# Mutating a nanobody against an ABM domain-containing protein

The target is an ABM domain-containing protein with this sequence: MLIQTRSMVIEKGHSDKVLERFNGPTPVVDMPGLIDFSVMVNKKSKEHEEVMVLIRWESEEAWKNWEKSDAHIQGHRNKRGQEKPAYLISTTVNMYEVQTVKTGTGTVQQ

The binder is a nanobody (VHH) that starts from this sequence: QVQLVESGGGMVQPGGSLRLSCAASGFTDDGYDDAWVRRAPGKGPEWVSVIFGGSGATYYADSVKGRFTISRDNAKNTLYLQMNSLKPEDTALYYCARDLNSPLSFLYYQETYWGQGTQVTVSS

All structures and binding effects described here are predicted by computation, not measured. Residues are numbered sequentially along each chain, not by an antibody scheme.

## The site

In the starting model, the binder's CDR2 loop lies against a helical stretch of the target that includes K64, E67, H72, I73 and H76. The long CDR3 loop reaches hydrophobic target residues such as F22, F37, I55, W63 and W66, along with the positively charged R6, R21 and K79.

Each variant is made from, and compared with, the parent sequence, meaning the best design up to that point.

## N101Y

In a word, the predicted effect of N101Y is neutral. In CDR3, N101 rests against the target's W63 and hydrogen-bonds to its E67. Tyrosine gives up that bond, keeps W63 and reaches the target's Q4 and M95, while binder L104 loses contact with target I55. The gains and losses may simply cancel, and the parent sequence stays as it is.

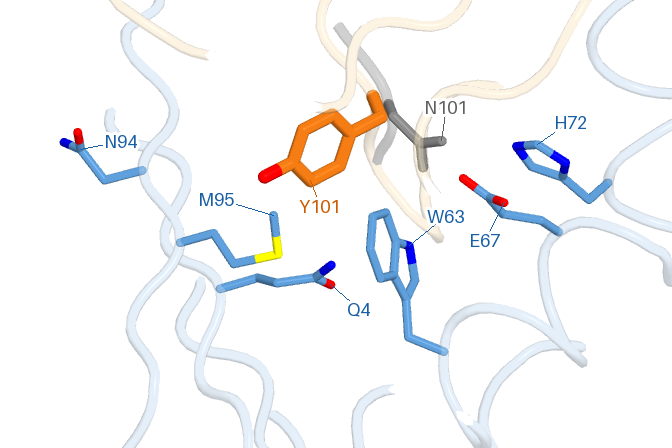
N101Y beside target Q4, W63, E67 and M95, with the old side chain in gray, the new one in orange and target residues in blue. Throughout, dashed lines are the polar contacts of just the one model drawn; only those that persist from model to model count as bonds in the text.

## N101V

If N101V is applied to the binder, predicted binding goes up. Valine also gives up the hydrogen bond to target E67 and stays against target W63. Meanwhile CDR1 engages a target strand: binder D29 and D30 hydrogen-bond to the backbone of V93, and D30 also meets the target's N94.

Since tyrosine loses the same bond without benefit, the advantage plausibly comes from a compact nonpolar side chain that suits the tryptophan and lets the neighboring loop settle. N101V is carried forward.

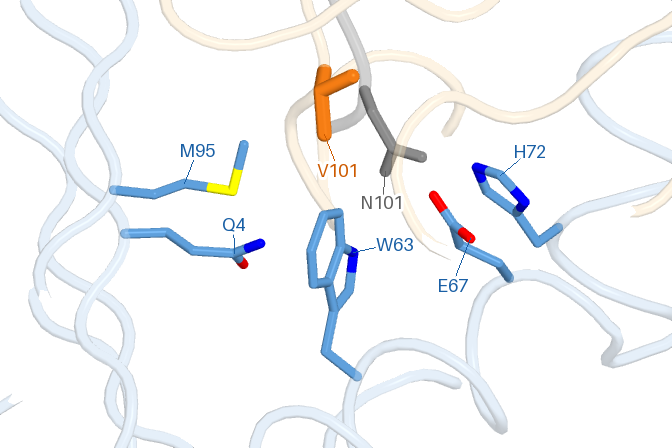
N101V with target Q4, W63, E67, H72 and M95.

## D99E

Compared with the parent sequence, D99E produces looser predicted binding. This CDR3 aspartate lies against target H76 and forms a salt bridge with target K79. Glutamate keeps the bridge and hydrogen-bonds to H76, which looks harmless locally.

However, despite some gains elsewhere, binder D30 loses its hold on target V93 and N94, and binder D33 no longer rests against H76. Accommodating the extra methylene may shift the binder at the expense of CDR1. D99 is kept.

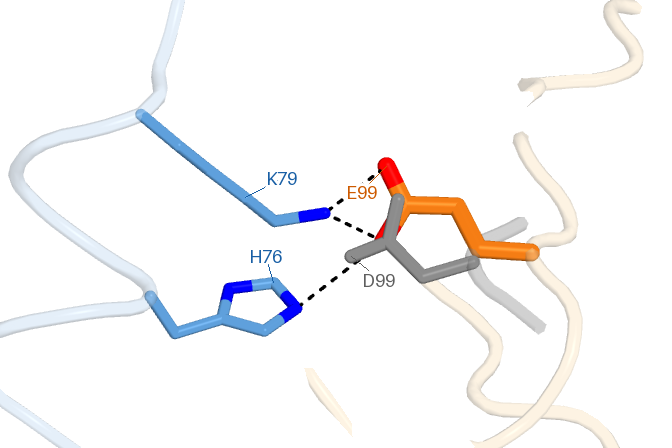
D99E with target H76 and K79.

## S55F

For the S55F variant, computed binding is far weaker than that of the parent sequence. S55 in CDR2 sits against target K64 and hydrogen-bonds to target E67 through both backbone and side chain. The variant yields no reliable model of the complex, so its contacts are unknown. Phenylalanine removes the hydroxyl and adds a large ring, probably a poor fit for this close polar contact. The mutation is dropped.

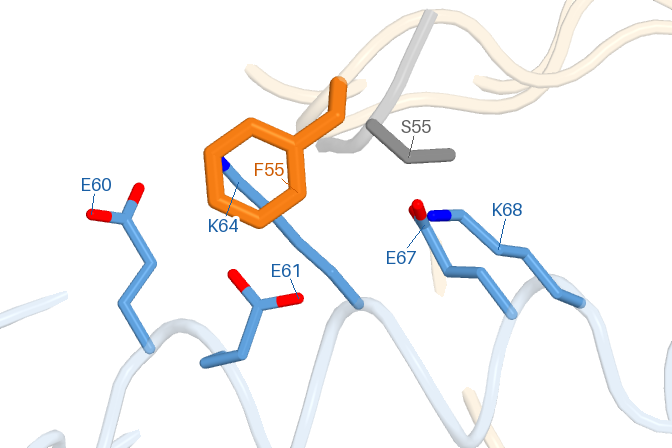
S55F, superimposed on the parent's binding position, with target E60, K64, E67 and K68.

## Q110E

The one-word prediction for Q110E is neutral. Q110 in CDR3 leans on target K79, whereas glutamate only brushes target R6. Binder Y108 and Y109 also lose contact with target F22 and L88, respectively. A negative charge might seem attractive among these basic residues, but it forms no salt bridge in the model. The parent sequence keeps Q110.

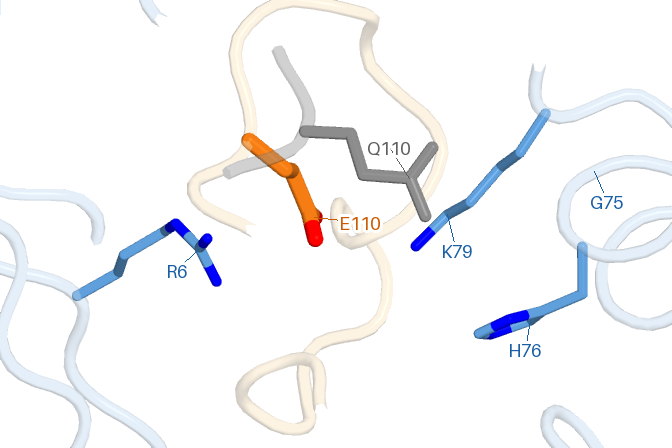
Q110E with target R6, G75, H76 and K79.

## D29F

With D29F in the binder, binding is expected to stay flat. D29 in CDR1 hydrogen-bonds to the backbone of target V93, while phenylalanine lies along V93, N94 and M95 of that strand. Its binder neighbor D30 loses its own contacts with the same residues, including hydrogen bonds to their backbone. New surface contact appears to be paid for in polar bonds, and the mutation is not kept.

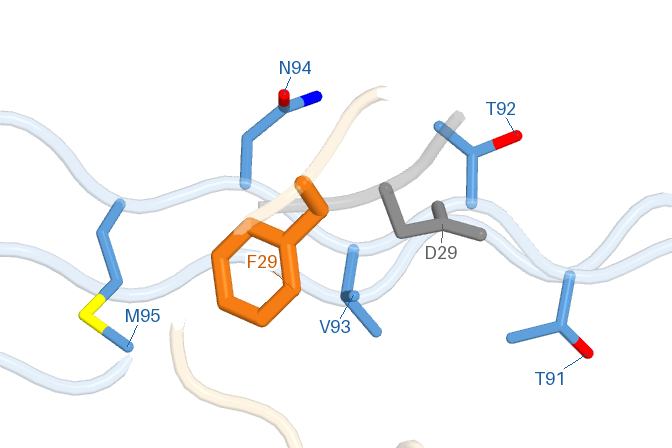
D29F beside target residues T91 through M95.

## Y108Q

Set against the parent sequence, Y108Q gives roughly equivalent predicted binding. The CDR3 tyrosine lies against target R21 and F22, while glutamine only grazes target Q82. The salt bridge from binder E111 to target K84 also disappears.

In exchange, binder D33 hydrogen-bonds to target H72, and binder S102 and L104 engage target R6. This rearrangement may explain how an aromatic contact can vanish at no evident cost. Y108 remains.

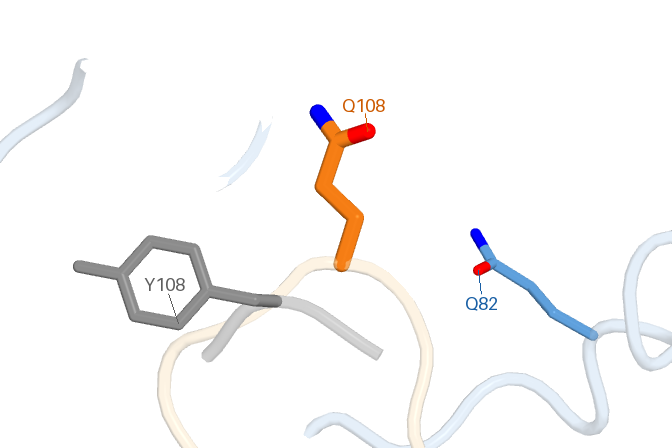
Y108Q near target Q82, with the parent binder superimposed on the variant's binding position.

## G54E

The G54E variant is predicted to bind far more weakly than the parent sequence. G54 in CDR2 hydrogen-bonds through its backbone to target E67, and with glutamate here the binder cannot be placed with confidence. Glycine permits close approach and unusual backbone angles, either of which a side chain could spoil. An acid next to E67 may add repulsion as well. G54 stays.

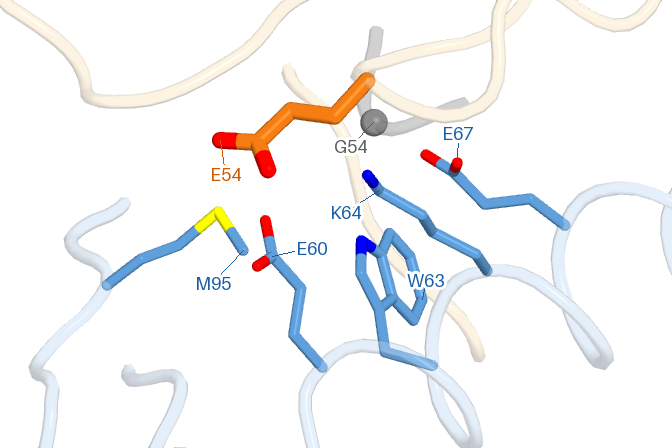
G54E with target E60, W63, K64 and E67.

## D33Y+F52P

Summed up briefly, the prediction for D33Y+F52P is far worse. In the parent, D33 of CDR1 hydrogen-bonds to target H76, though it sits near the like charge of target E67. F52 of CDR2 spreads across the target's E67, H72, I73 and H76.

No dependable complex emerges for the variant. Tyrosine would relieve the charge repulsion but add bulk, while proline removes an aromatic face and constrains the backbone. Their effects cannot be separated, and neither is kept.

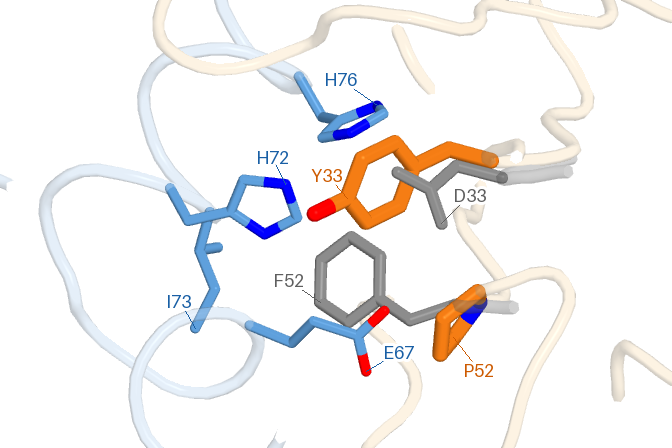
D33Y+F52P, superimposed on the parent's binding position, with target E67, H72, I73 and H76.

## F52E+S102A

If F52E+S102A is applied, predicted binding falls steeply. Binder F52 covers part of the target's helical face, whereas S102 in CDR3 only skims target R6. The variant's placement is too uncertain to read contacts from. Swapping the ring for a negative charge beside target E67 is the likelier cause, although the pair does not isolate it. The parent sequence is unchanged.

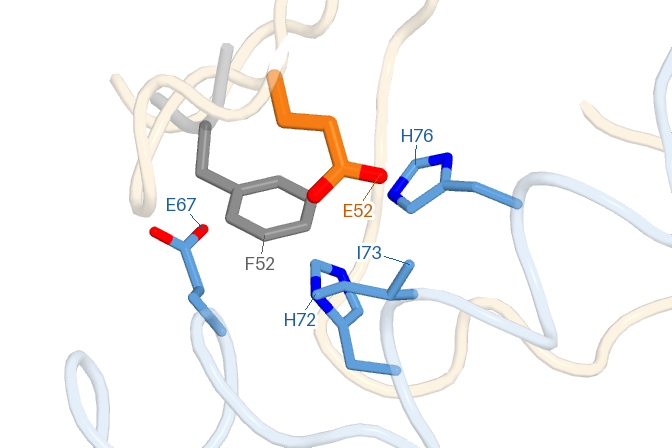
F52E with target E67, H72, I73 and H76.

## S102D+F106G

Relative to the parent sequence, S102D+F106G in CDR3 produces tighter predicted binding. Where S102 hardly reaches target R6, aspartate forms a salt bridge with target K79. F106 rests on target W66, and the glycine replacing it makes only glancing contact with the target's R21, G75 and K79.

Elsewhere, binder W47 moves from target R77 to R80, binder S55 and Y59 pick up target K68 and R77 respectively, and binder D33 lets go of target H76. The new charge pair may help, and removing the ring may let the loop reseat, but neither mutation can take the credit alone. Both are carried forward.

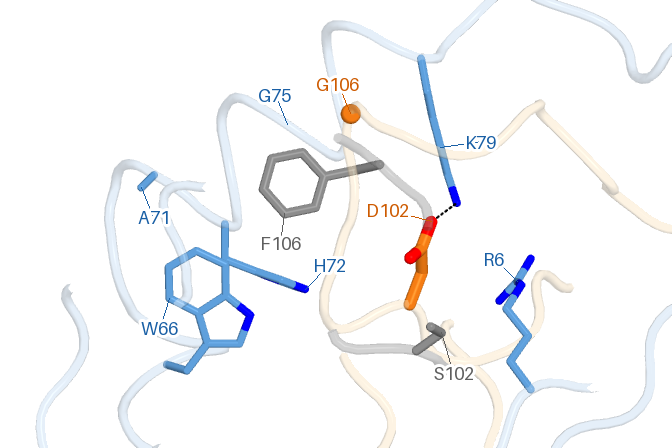
S102D+F106G with target R6, W66, H72, G75 and K79.

## S105G

For the S105G variant, modelled binding is stronger than that of the parent sequence. S105 in CDR3 hydrogen-bonds to the backbone of target H72 and touches target G75. Glycine sits only lightly against the target's W66, H72, G75 and H76. Binder F52 and S55 gain contact with target E67, while binder Y59 leaves target R77.

The local contacts do not explain the gain; perhaps a smaller, more flexible residue lets CDR2 sit closer. S105G joins the parent sequence.

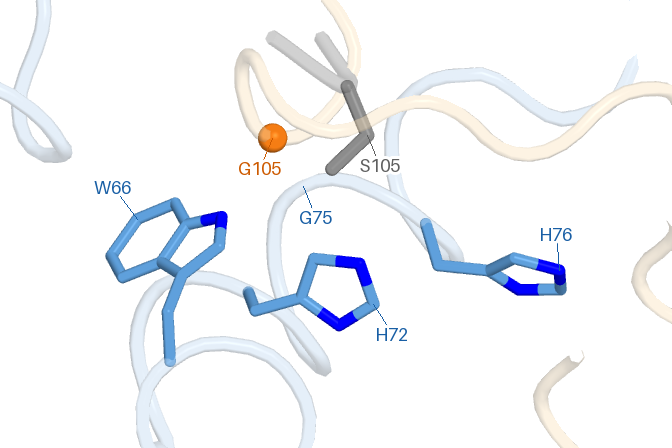
S105G with target W66, H72, G75 and H76.

## F52H

The short verdict on F52H is a far worse prediction. Histidine preserves this CDR2 position's contacts with target E67, H72 and H76 but misses I73. Binder V50 and V101 also part from target H76 and W63 respectively, although binder Y59 regains target R77.

A smaller, more polar ring seems unable to stand in for phenylalanine. That reading also fits the paired variants carrying proline or glutamate here. F52 is retained.

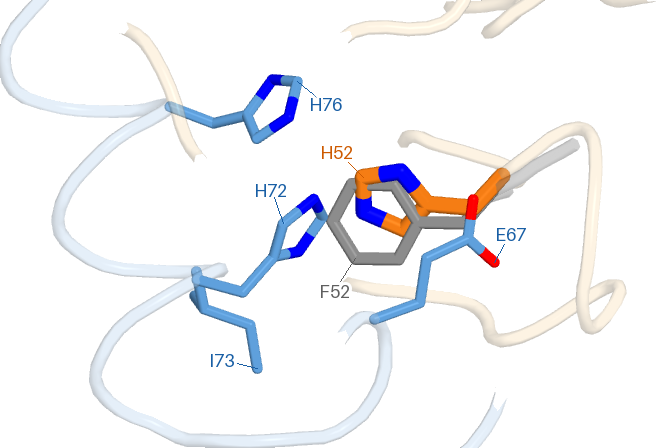
F52H with target E67, H72, I73 and H76.

## G54R+Y108D

With G54R+Y108D, binding is expected to drop sharply. In the parent, binder G54 makes its backbone bond to target E67, and binder Y108 now lies against target R6, F22 and V53. The variant gives no trustworthy bound structure.

Both charges at position 54 have now accompanied large losses, which suggests a problem of space or backbone shape. Still, aspartate at 108 could be costly beside hydrophobic residues, even though glutamine is tolerated in an earlier parent. Neither mutation is adopted.

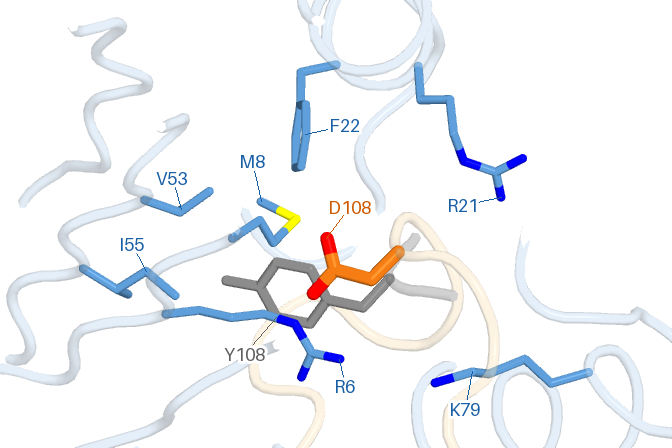
Y108D with target R6, M8, R21, F22 and V53.

## D29S+S55Y

Compared with the parent sequence, D29S+S55Y gives much looser predicted binding. Serine at binder position 29 reproduces the aspartate's contacts with target V93. Tyrosine at 55, however, loses the hydrogen bonds to target E67 and instead bonds to target E60, lying along W63 and K64. Binder A57 and Y59 gain contacts, but binder V50 loses target H76.

Given the result for S55F, a bulky ring at 55 is the more probable cause. The parent sequence keeps both original residues.

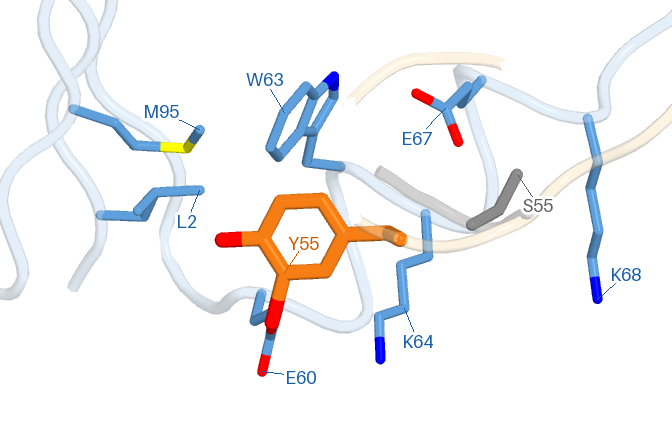
S55Y with target E60, W63, K64, E67 and K68.

## Y109E

The Y109E variant has far weaker computed binding than the parent sequence. Y109 in CDR3 nestles among target V18, R21, K84, P85 and L88. Glutamate gains a salt bridge with R21 but no longer reaches K84 or L88. Next door, binder Q110 loses hydrogen bonds to the backbone of target G81 and Q82, and binder L100 loses target R6.

A salt bridge and scattered gains elsewhere apparently cannot replace a broad ring that helps hold this target loop. Y109 stays.

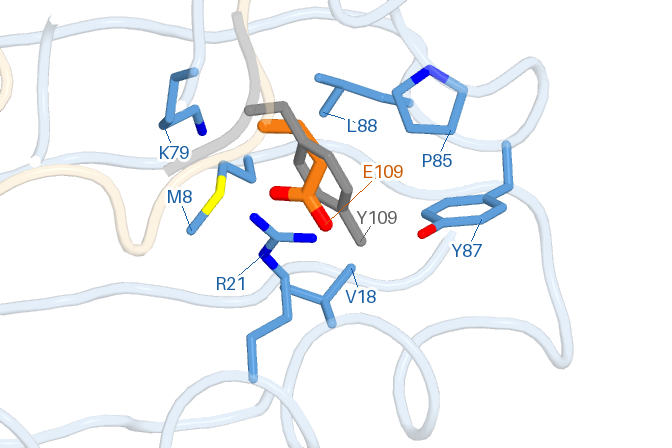
Y109E with target V18, R21, P85, Y87 and L88.

## The resulting design

The best design overall is N101V+S102D+S105G+F106G, which is predicted to bind far better than the start and has a confidently modelled interface.

Its sequence is: QVQLVESGGGMVQPGGSLRLSCAASGFTDDGYDDAWVRRAPGKGPEWVSVIFGGSGATYYADSVKGRFTISRDNAKNTLYLQMNSLKPEDTALYYCARDLVDPLGGLYYQETYWGQGTQVTVSS

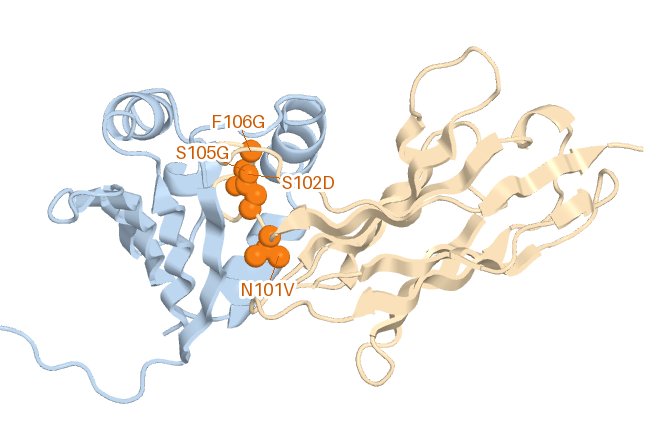
The final complex, with the target in pale blue, the binder in pale orange and the side chains that differ from the start as orange spheres.

## What this target wants from a binder

Against the target's helical face, the predictions favor a closely fitting CDR2: phenylalanine at 52 to cover target H72, I73 and H76, with glycine at 54 and serine at 55 to hydrogen-bond to target E67.

In CDR3 they favor compact, nonpolar valine at 101 against target W63, aspartate over glutamate at 99, and glycine at 105. Aspartate at 102, bridging to target K79, is favored in combination with glycine at 106. Tyrosine at 109 supplies a broad surface for target P85 and L88. Binder P103, L104 and L107 make hydrophobic contacts in the model and binder D30 bonds to the target strand at V93, though no variant tests them. Binder positions 29, 108 and 110 each tolerate a substitution without gain.

The predictions argue against polar replacements for the binder's F52, large or charged residues at 54, aromatic rings at 55, and trading the ring at 109 for a charge. They favor a new contact mainly when the rest of the interface can accommodate it, so judge each mutation by its neighbors' contacts as well as its own.